Designing a minibinder against a Vibrio primosomal protein

The site on this primosomal protein from Vibrio posed a problem of mixed chemistry. Its helices presented leucine, isoleucine and methionine side chains among lysines and polar amides, so a binder had to cover greasy surface while accommodating charged and hydrogen-bonding neighbors.

Target sequence: MDNQKIEQVKTKIMAELLRLNAIEAKCVLNHVSQAIQQGSLSANVDLKPTKRKSRVELDRELYEFILSLDLDFLTQKDVRAACIAKFGSKRTPSRTSLNRAFRVGIFDK

Starting binder, an 88-residue minibinder: SMEILIKRLKRQAERLLREIKELKKIIKKYKLPNRYSNLAIAIADLVSKAYNKIDEEPKKIEISLNFYELILNMLKEEVEEAVAKKLQ

Predicted starting complex, target first:
């Protein structure tokens, strides 16, 4: 179709990547690579639901608090720290449990 | 075959690292801005990490290496253009 438009978009993408330092560029490219992997593999990823709901899914107050956070800009470590501050460490999910909840997508808006 | 894929991916990653090394030499030779080196370094680190995972996840790594190769080729075009401007 229109090669001029494709080249214009490629130039804009490169311009943005070239504004980043090496650490930022690596982070962005890694995240994009993972998204492409997920898009290519998701067509065959079955929907094997966890037969048991996780503690995060059963604790409505905790779940809604996590959704209220600005998740696009927080690491999982930051999210866990916020949960500890709000509810205490005993009520807060383990790192492994929280990581799984994010991977499964229960916090996707 | 998976063994054939793994061998091909290792050759691809090794080639990309050589191309990045040569690209860095060009950036230095023509004294281009550091932003070109920064992106080249990022791609090299990502290709190196992918290389170490080829045996474990070859189908996932294939997707990553093809993406990194695309970005490298785009960077090469930008560097070629920048060199041409310096020679005018």
């Amino acid at each position: 179709m229109d090669n001029q438009k494709i080249e214009q978009v490629k130039t804009k993408i490169m311009a943005e990547l070239l504004r980043l330092n090496a650490i930022e560029a690596k982070c962005v490219l890694n995240h994009v690579s993972q998204a492409i992997q997920q898009g290519s593999l998701s067509a065959n990823v079955d929907l094997k639901p966890t037969k048991r709901k996780s503690r995060v899914e059963l604790d409505r107050e905790l779940y809604e608090f996590i959704l209220s956070l600005d998740l696009d800009f927080l690491t999982q470590k930051d999210v866990r720290a916020a949960c500890i501050a709000k509810f205490g460490s005993k009520r807060t999910p383990s790192r492994t449990s929280l990581n799984r909840a994010f991977r499964v997508g229960i916090f996707d808006k | 075959s998976m063994e054939i894929l793994i061998k091909r991916l290792k050759r691809q990653a090794e080639r990309l690292l050589r191309e990045i090394k040569e690209l860095k030499k060009i950036i230095k030779k023509y004294k281009l801005p550091n932003r070109y080196s920064n992106l080249a370094i990022a791609i090299a680190d990502l290709v190196s990490k992918a290389y170490n995972k080829i045996d474990e996840e070859p189908k996932k790594i294939e997707i990553s290496l093809n993406f990194y190769e695309l970005i490298l080729n785009m960077l090469k075009e930008e560097v070629e253009e920048a060199v041409a401007k310096k020679l005018q």

All structures and binding outcomes here were computed, and none was measured in an experiment. The binder met the target with its second and third helices. Each variant was made from the baseline, the best design up to that point, and compared with it. Substitutions always refer to the binder.

D45S replaced a second-helix aspartate that lay against target Lys26 and formed a salt bridge with it. Predicted binding was essentially unaffected, and the baseline stayed. Ser45 kept the contact and hydrogen-bonded to the lysine, which may have compensated for the lost charge pair.

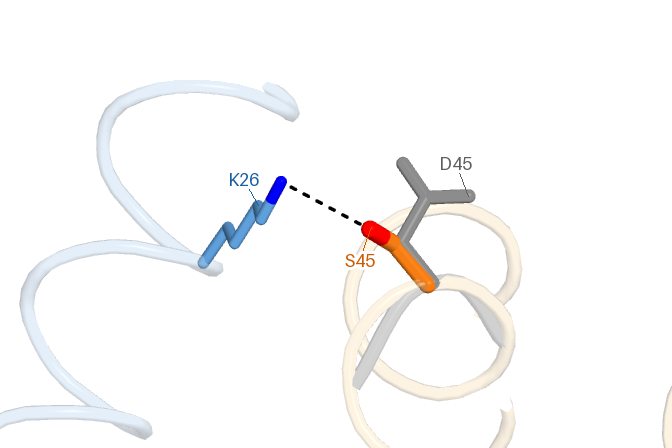
D45S beside target Lys26, with the old side chain gray, the new one orange and target residues blue, as in all the close-ups. Each close-up shows one of several predicted models, with close polar atoms joined by dashes; the description keeps to bonds found in a majority of the models.

K49D reversed the charge one turn along that helix, where Lys49 had no steady target contact. This variant was predicted to bind better and became the baseline. Asp49 took over the salt bridge to target Lys26 from binder Asp45. Replacing a positive charge near that lysine with a negative one probably made the approach more favorable.

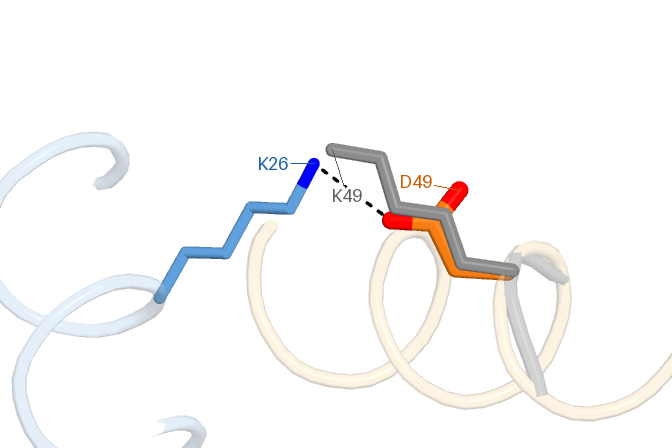
K49D and target Lys26, with the old binder laid onto the new pose.

E77Q neutralized a third-helix glutamate that sat close to the like charge of target Glu7. The computed effect on binding was neutral, and the substitution was not kept. Gln77 only grazed Glu7, and any repulsion it relieved was probably weak.

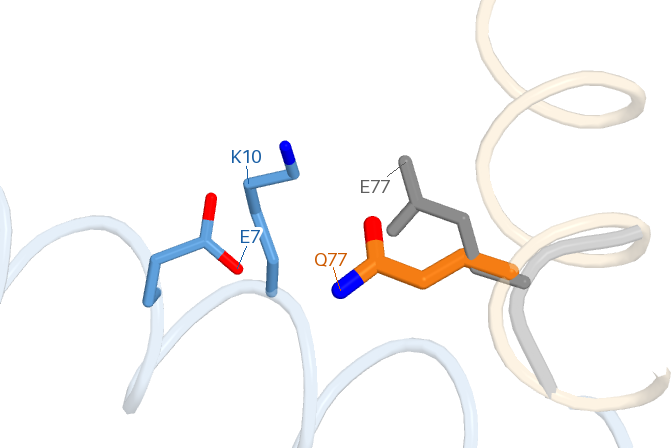
E77Q near target Glu7 and Lys10.

Y36F+I41W+L46F altered second-helix residues that touched target Leu18 (Tyr36), Ala22 (Ile41), and Lys26, Leu29 and Asn30 (Leu46). There was reason to expect much weaker binding, and the variant was dropped. No reliable pose emerged. The larger rings at 41 and 46 may have crowded the interface, but no substitution could be blamed individually.

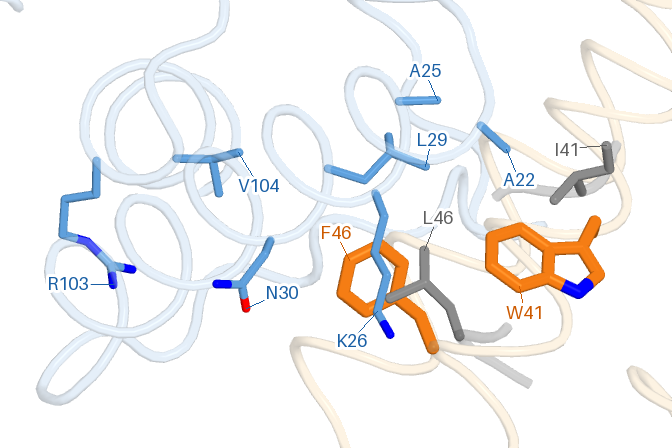
L46F and I41W with target residues including Ala22, Lys26, Leu29 and Asn30.

K53F put an aromatic ring in place of a second-helix lysine that made no lasting target contact. Modelled binding hardly changed, and the baseline stood. Phe53 found no steady partner either, and a hydrophobic group offers little unless it is buried.

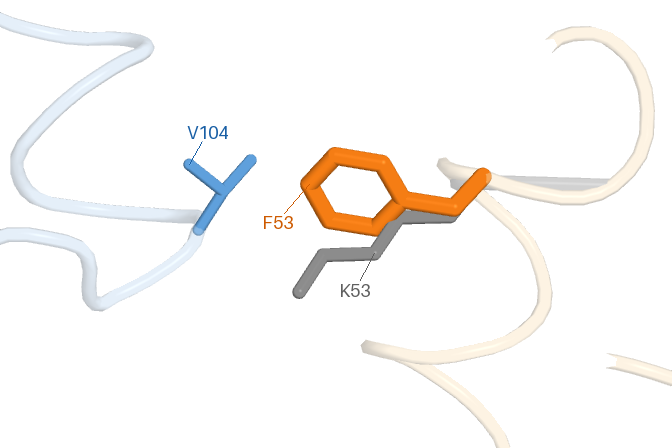
K53F and target Val104, with the old binder laid onto the new pose.

N34H+N38S+I43Y changed the second helix, where Asn34 had no steady contact, Asn38 rested on target Asn21 and Ala22, and Ile43 brushed target Leu29. The variant was predicted to be far less able to bind and was discarded. Ser38 kept only Ala22, while His34 and Tyr43 had no stable partners. Binder Ile71 lost target Leu17, and binder Met74 gained target Ile13. These modest shifts did not explain so large a drop.

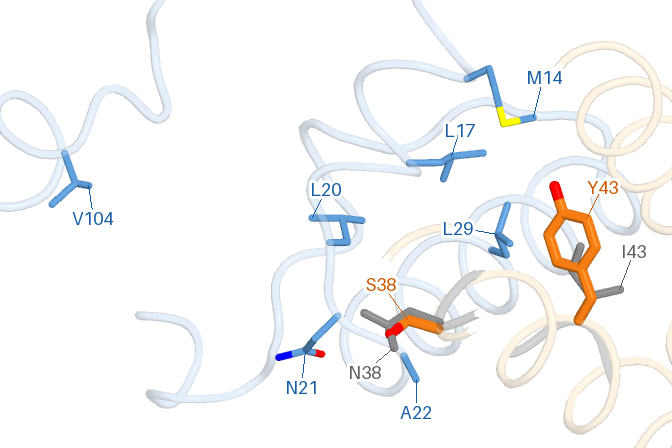
N38S and I43Y with target residues including Leu17, Asn21, Ala22 and Leu29.

A42R+F67Y+I71T involved both contacting helices. Ala42 sat against target Ala25, Ala22 and Lys26; Phe67 against target Leu29, Val32, Ser33 and Ile36; and Ile71 against target Leu17 and Leu29. The predicted effect was strongly negative, so the baseline remained. The complex could not be modelled with confidence. A long cation beside Lys26 and hydroxyls in a greasy patch were all plausible causes.

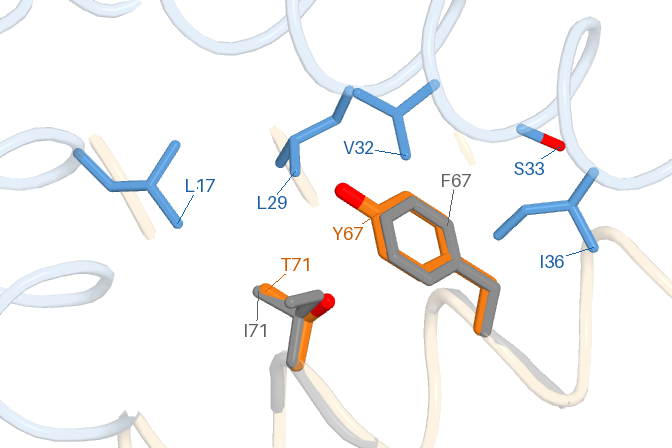
F67Y and I71T with target Leu17, Leu29, Val32, Ser33 and Ile36, the variant laid onto the earlier design's pose.

D45S was tried again, now that Asp45 touched target Lys26 without a salt bridge. There was reason to expect neither stronger nor weaker binding, and it was not retained. Ser45 again hydrogen-bonded to the lysine. With Asp49 supplying the countercharge, an acid at 45 appeared dispensable.

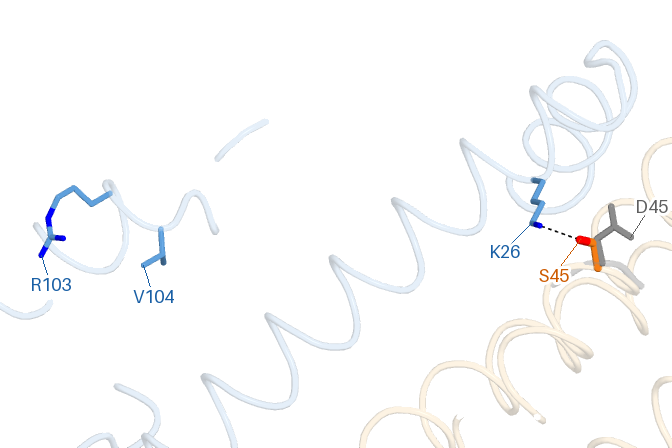
D45S with target Lys26, Arg103 and Val104.

L75I swapped in an isomer for the third-helix leucine that lay on target Met14. Predicted binding suffered, and leucine stayed. Ile75 scarcely reached the methionine, although binder Ile43 settled against target Leu29. Isoleucine branches closer to the backbone, so shape probably mattered here as well as hydrophobicity.

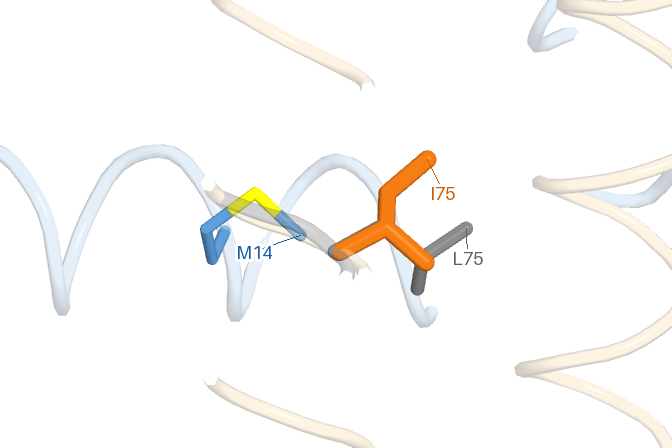
L75I and target Met14, with the old binder laid onto the new pose.

E3P changed a glutamate at the start of the first helix, with no steady target contact. The variant was predicted to bind about as well and was set aside. Pro3 also stayed clear of the target, and a helix's first turn often tolerates proline.

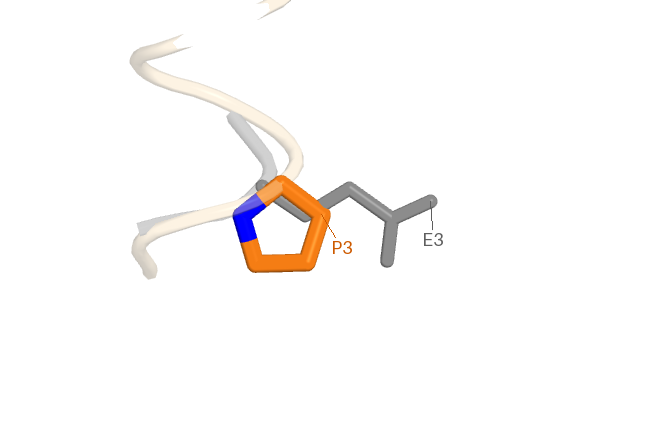
E3P, with no target residue near enough to draw.

R35S+A42L+I71V altered Arg35, which lay on target Leu18, along with Ala42 by target Ala25 and Ile71 on target Leu17 and Leu29. The computed effect was severely negative, and the variant was rejected. It gave no trustworthy pose. Leu42 may have wedged the helices apart while the shorter residues gave up packing. Both variants that enlarged Ala42 also shrank Ile71, so those effects could not be separated.

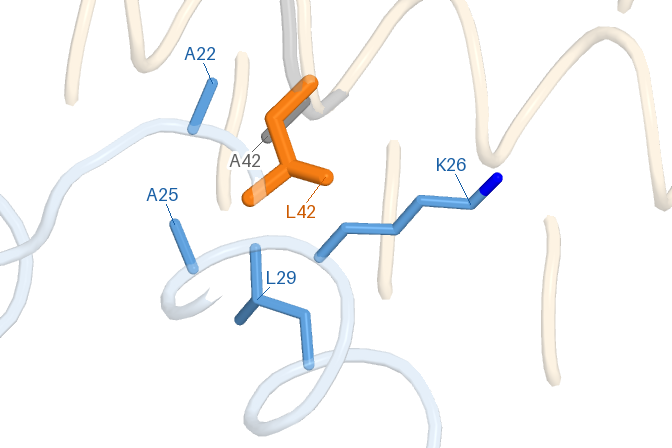
A42L with target Ala22, Ala25, Lys26 and Leu29, the variant laid onto the earlier design's pose.

N52S shortened a second-helix residue with no regular target partner. There was reason to expect unchanged binding, and the baseline held. Ser52 likewise made no steady contact, which probably accounted for the indifference.

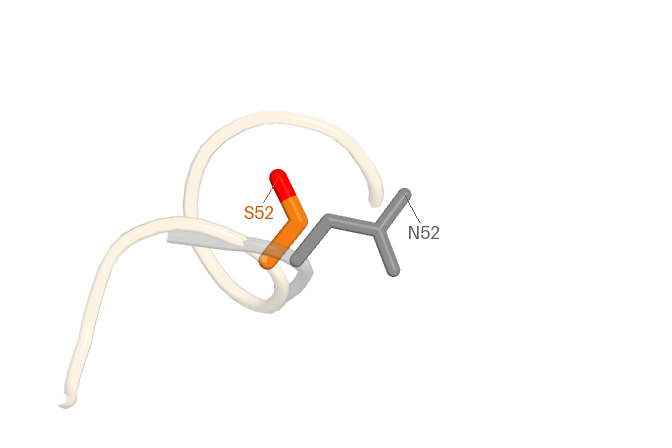
N52S, with no target residue within drawing range.

R35L+D45N+I63F replaced residues resting on target Leu18 (Arg35), Lys26 (Asp45), and Ile36 and Gln37 (Ile63). Predicted binding suffered greatly, and none was kept. The new residues held those contacts, and Phe63 also reached target Ser33. However, binder Ser64 lost its hydrogen bonds to target Ser33 and Gln37, and binder Asn38 left target Ala22. The ring may have displaced its neighbor Ser64, though it was never tested alone.

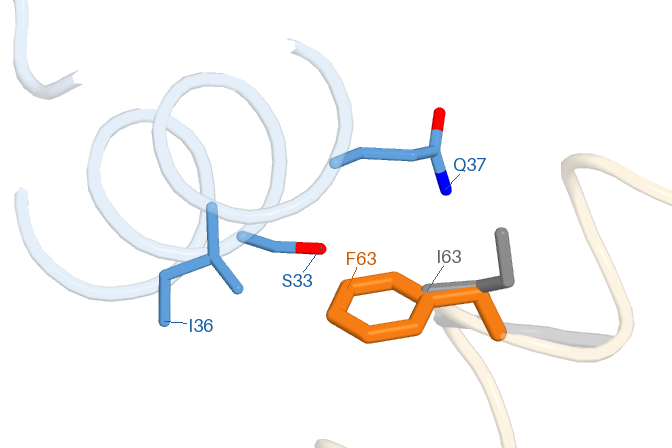
I63F with target Ser33, Ile36 and Gln37, the old binder laid onto the new pose.

F67V changed only the third-helix ring that spanned target Leu29, Val32, Ser33 and Ile36. This variant was predicted to be much less able to bind, so Phe67 stayed. Val67 did no more than graze Ile36. It was probably too short to fill the space, and as a lone substitution it gave direct evidence for this position's importance.

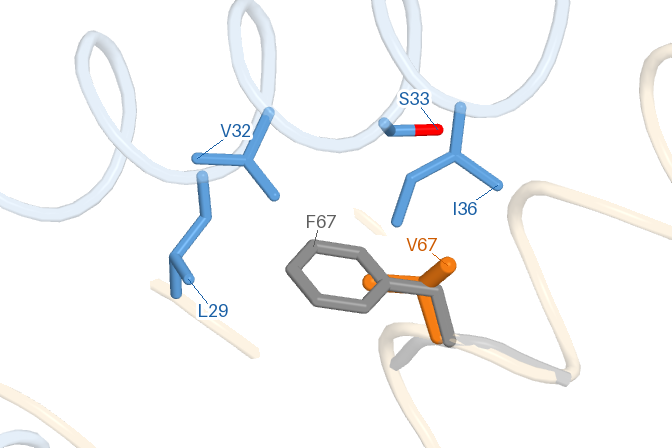
F67V with target Leu29, Val32, Ser33 and Ile36.

N34G+I43L+K60A changed Asn34, which lacked a steady contact; Ile43, which skimmed target Leu29; and Lys60, whose backbone hydrogen-bonded to target Gln37. The modelled effect was neutral, leaving the baseline in place. Gly34 and Leu43 behaved like their predecessors, though binder Leu39 lost target Leu17. Ala60 kept the hydrogen bond, as expected for one made by the main chain.

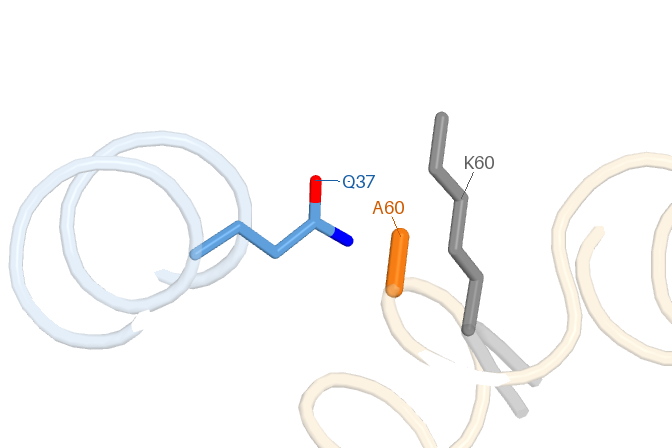
K60A beside target Gln37.

L39V+D45S+L46N reworked the second helix, where Leu39 touched target Met14, Leu17 and Leu18, Asp45 touched target Lys26, and Leu46 touched target Lys26, Leu29 and Asn30. There was reason to expect stronger binding, and this became the baseline. Val39 kept both leucines, Ser45 hydrogen-bonded to Lys26, and Asn46 bonded to that lysine's backbone while resting on Asn30. Binder Tyr68 gained target Leu29, and binder Met74 gained target Ile13. Smaller side chains may have let the third helix settle closer. D45S alone had been neutral, which pointed to the other substitutions or to the combination.

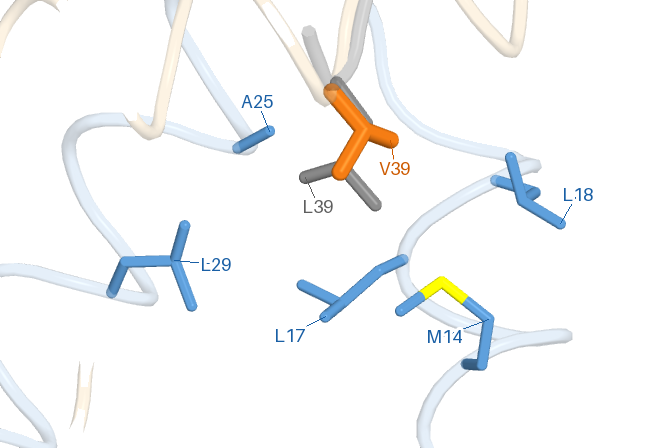
L39V with target Met14, Leu17, Leu18, Ala25 and Leu29.

That variant was the best overall. It carried L39V+D45S+L46N+K49D, had a confidently modelled interface, and was predicted to bind far better than the starting design.

Final binder: SMEILIKRLKRQAERLLREIKELKKIIKKYKLPNRYSNVAIAIASNVSDAYNKIDEEPKKIEISLNFYELILNMLKEEVEEAVAKKLQ

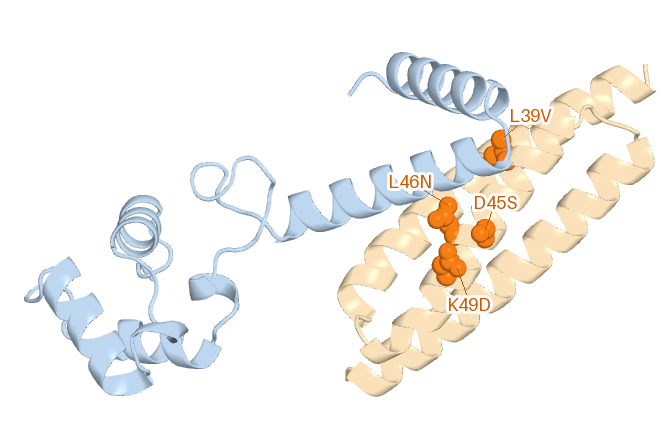
The final complex, with the target pale blue, the binder pale orange and side chains that differ from the start as orange spheres.

For this target, the predictions favored a hydrophobic third-helix face, with a large ring at binder position 67 against target Leu29, Val32 and Ile36, and leucine at 75 on target Met14. Binder Ile63, Ile71 and Met74 extended that face, and Ser64 hydrogen-bonded to target Ser33 and Gln37. On the second helix, they favored an acid at 49 for target Lys26 and, as a set, valine at 39 on target Leu17 and Leu18 with small hydrogen-bonding residues at 45 and 46.

The clearest things to avoid were valine at 67, isoleucine at 75 and lysine at 49. Extra bulk at 41, 42, 43, 46 or 63 was also suspect, but appeared only in combined variants. The substitutions tried at 3, 52, 53 and 77 made little predicted difference.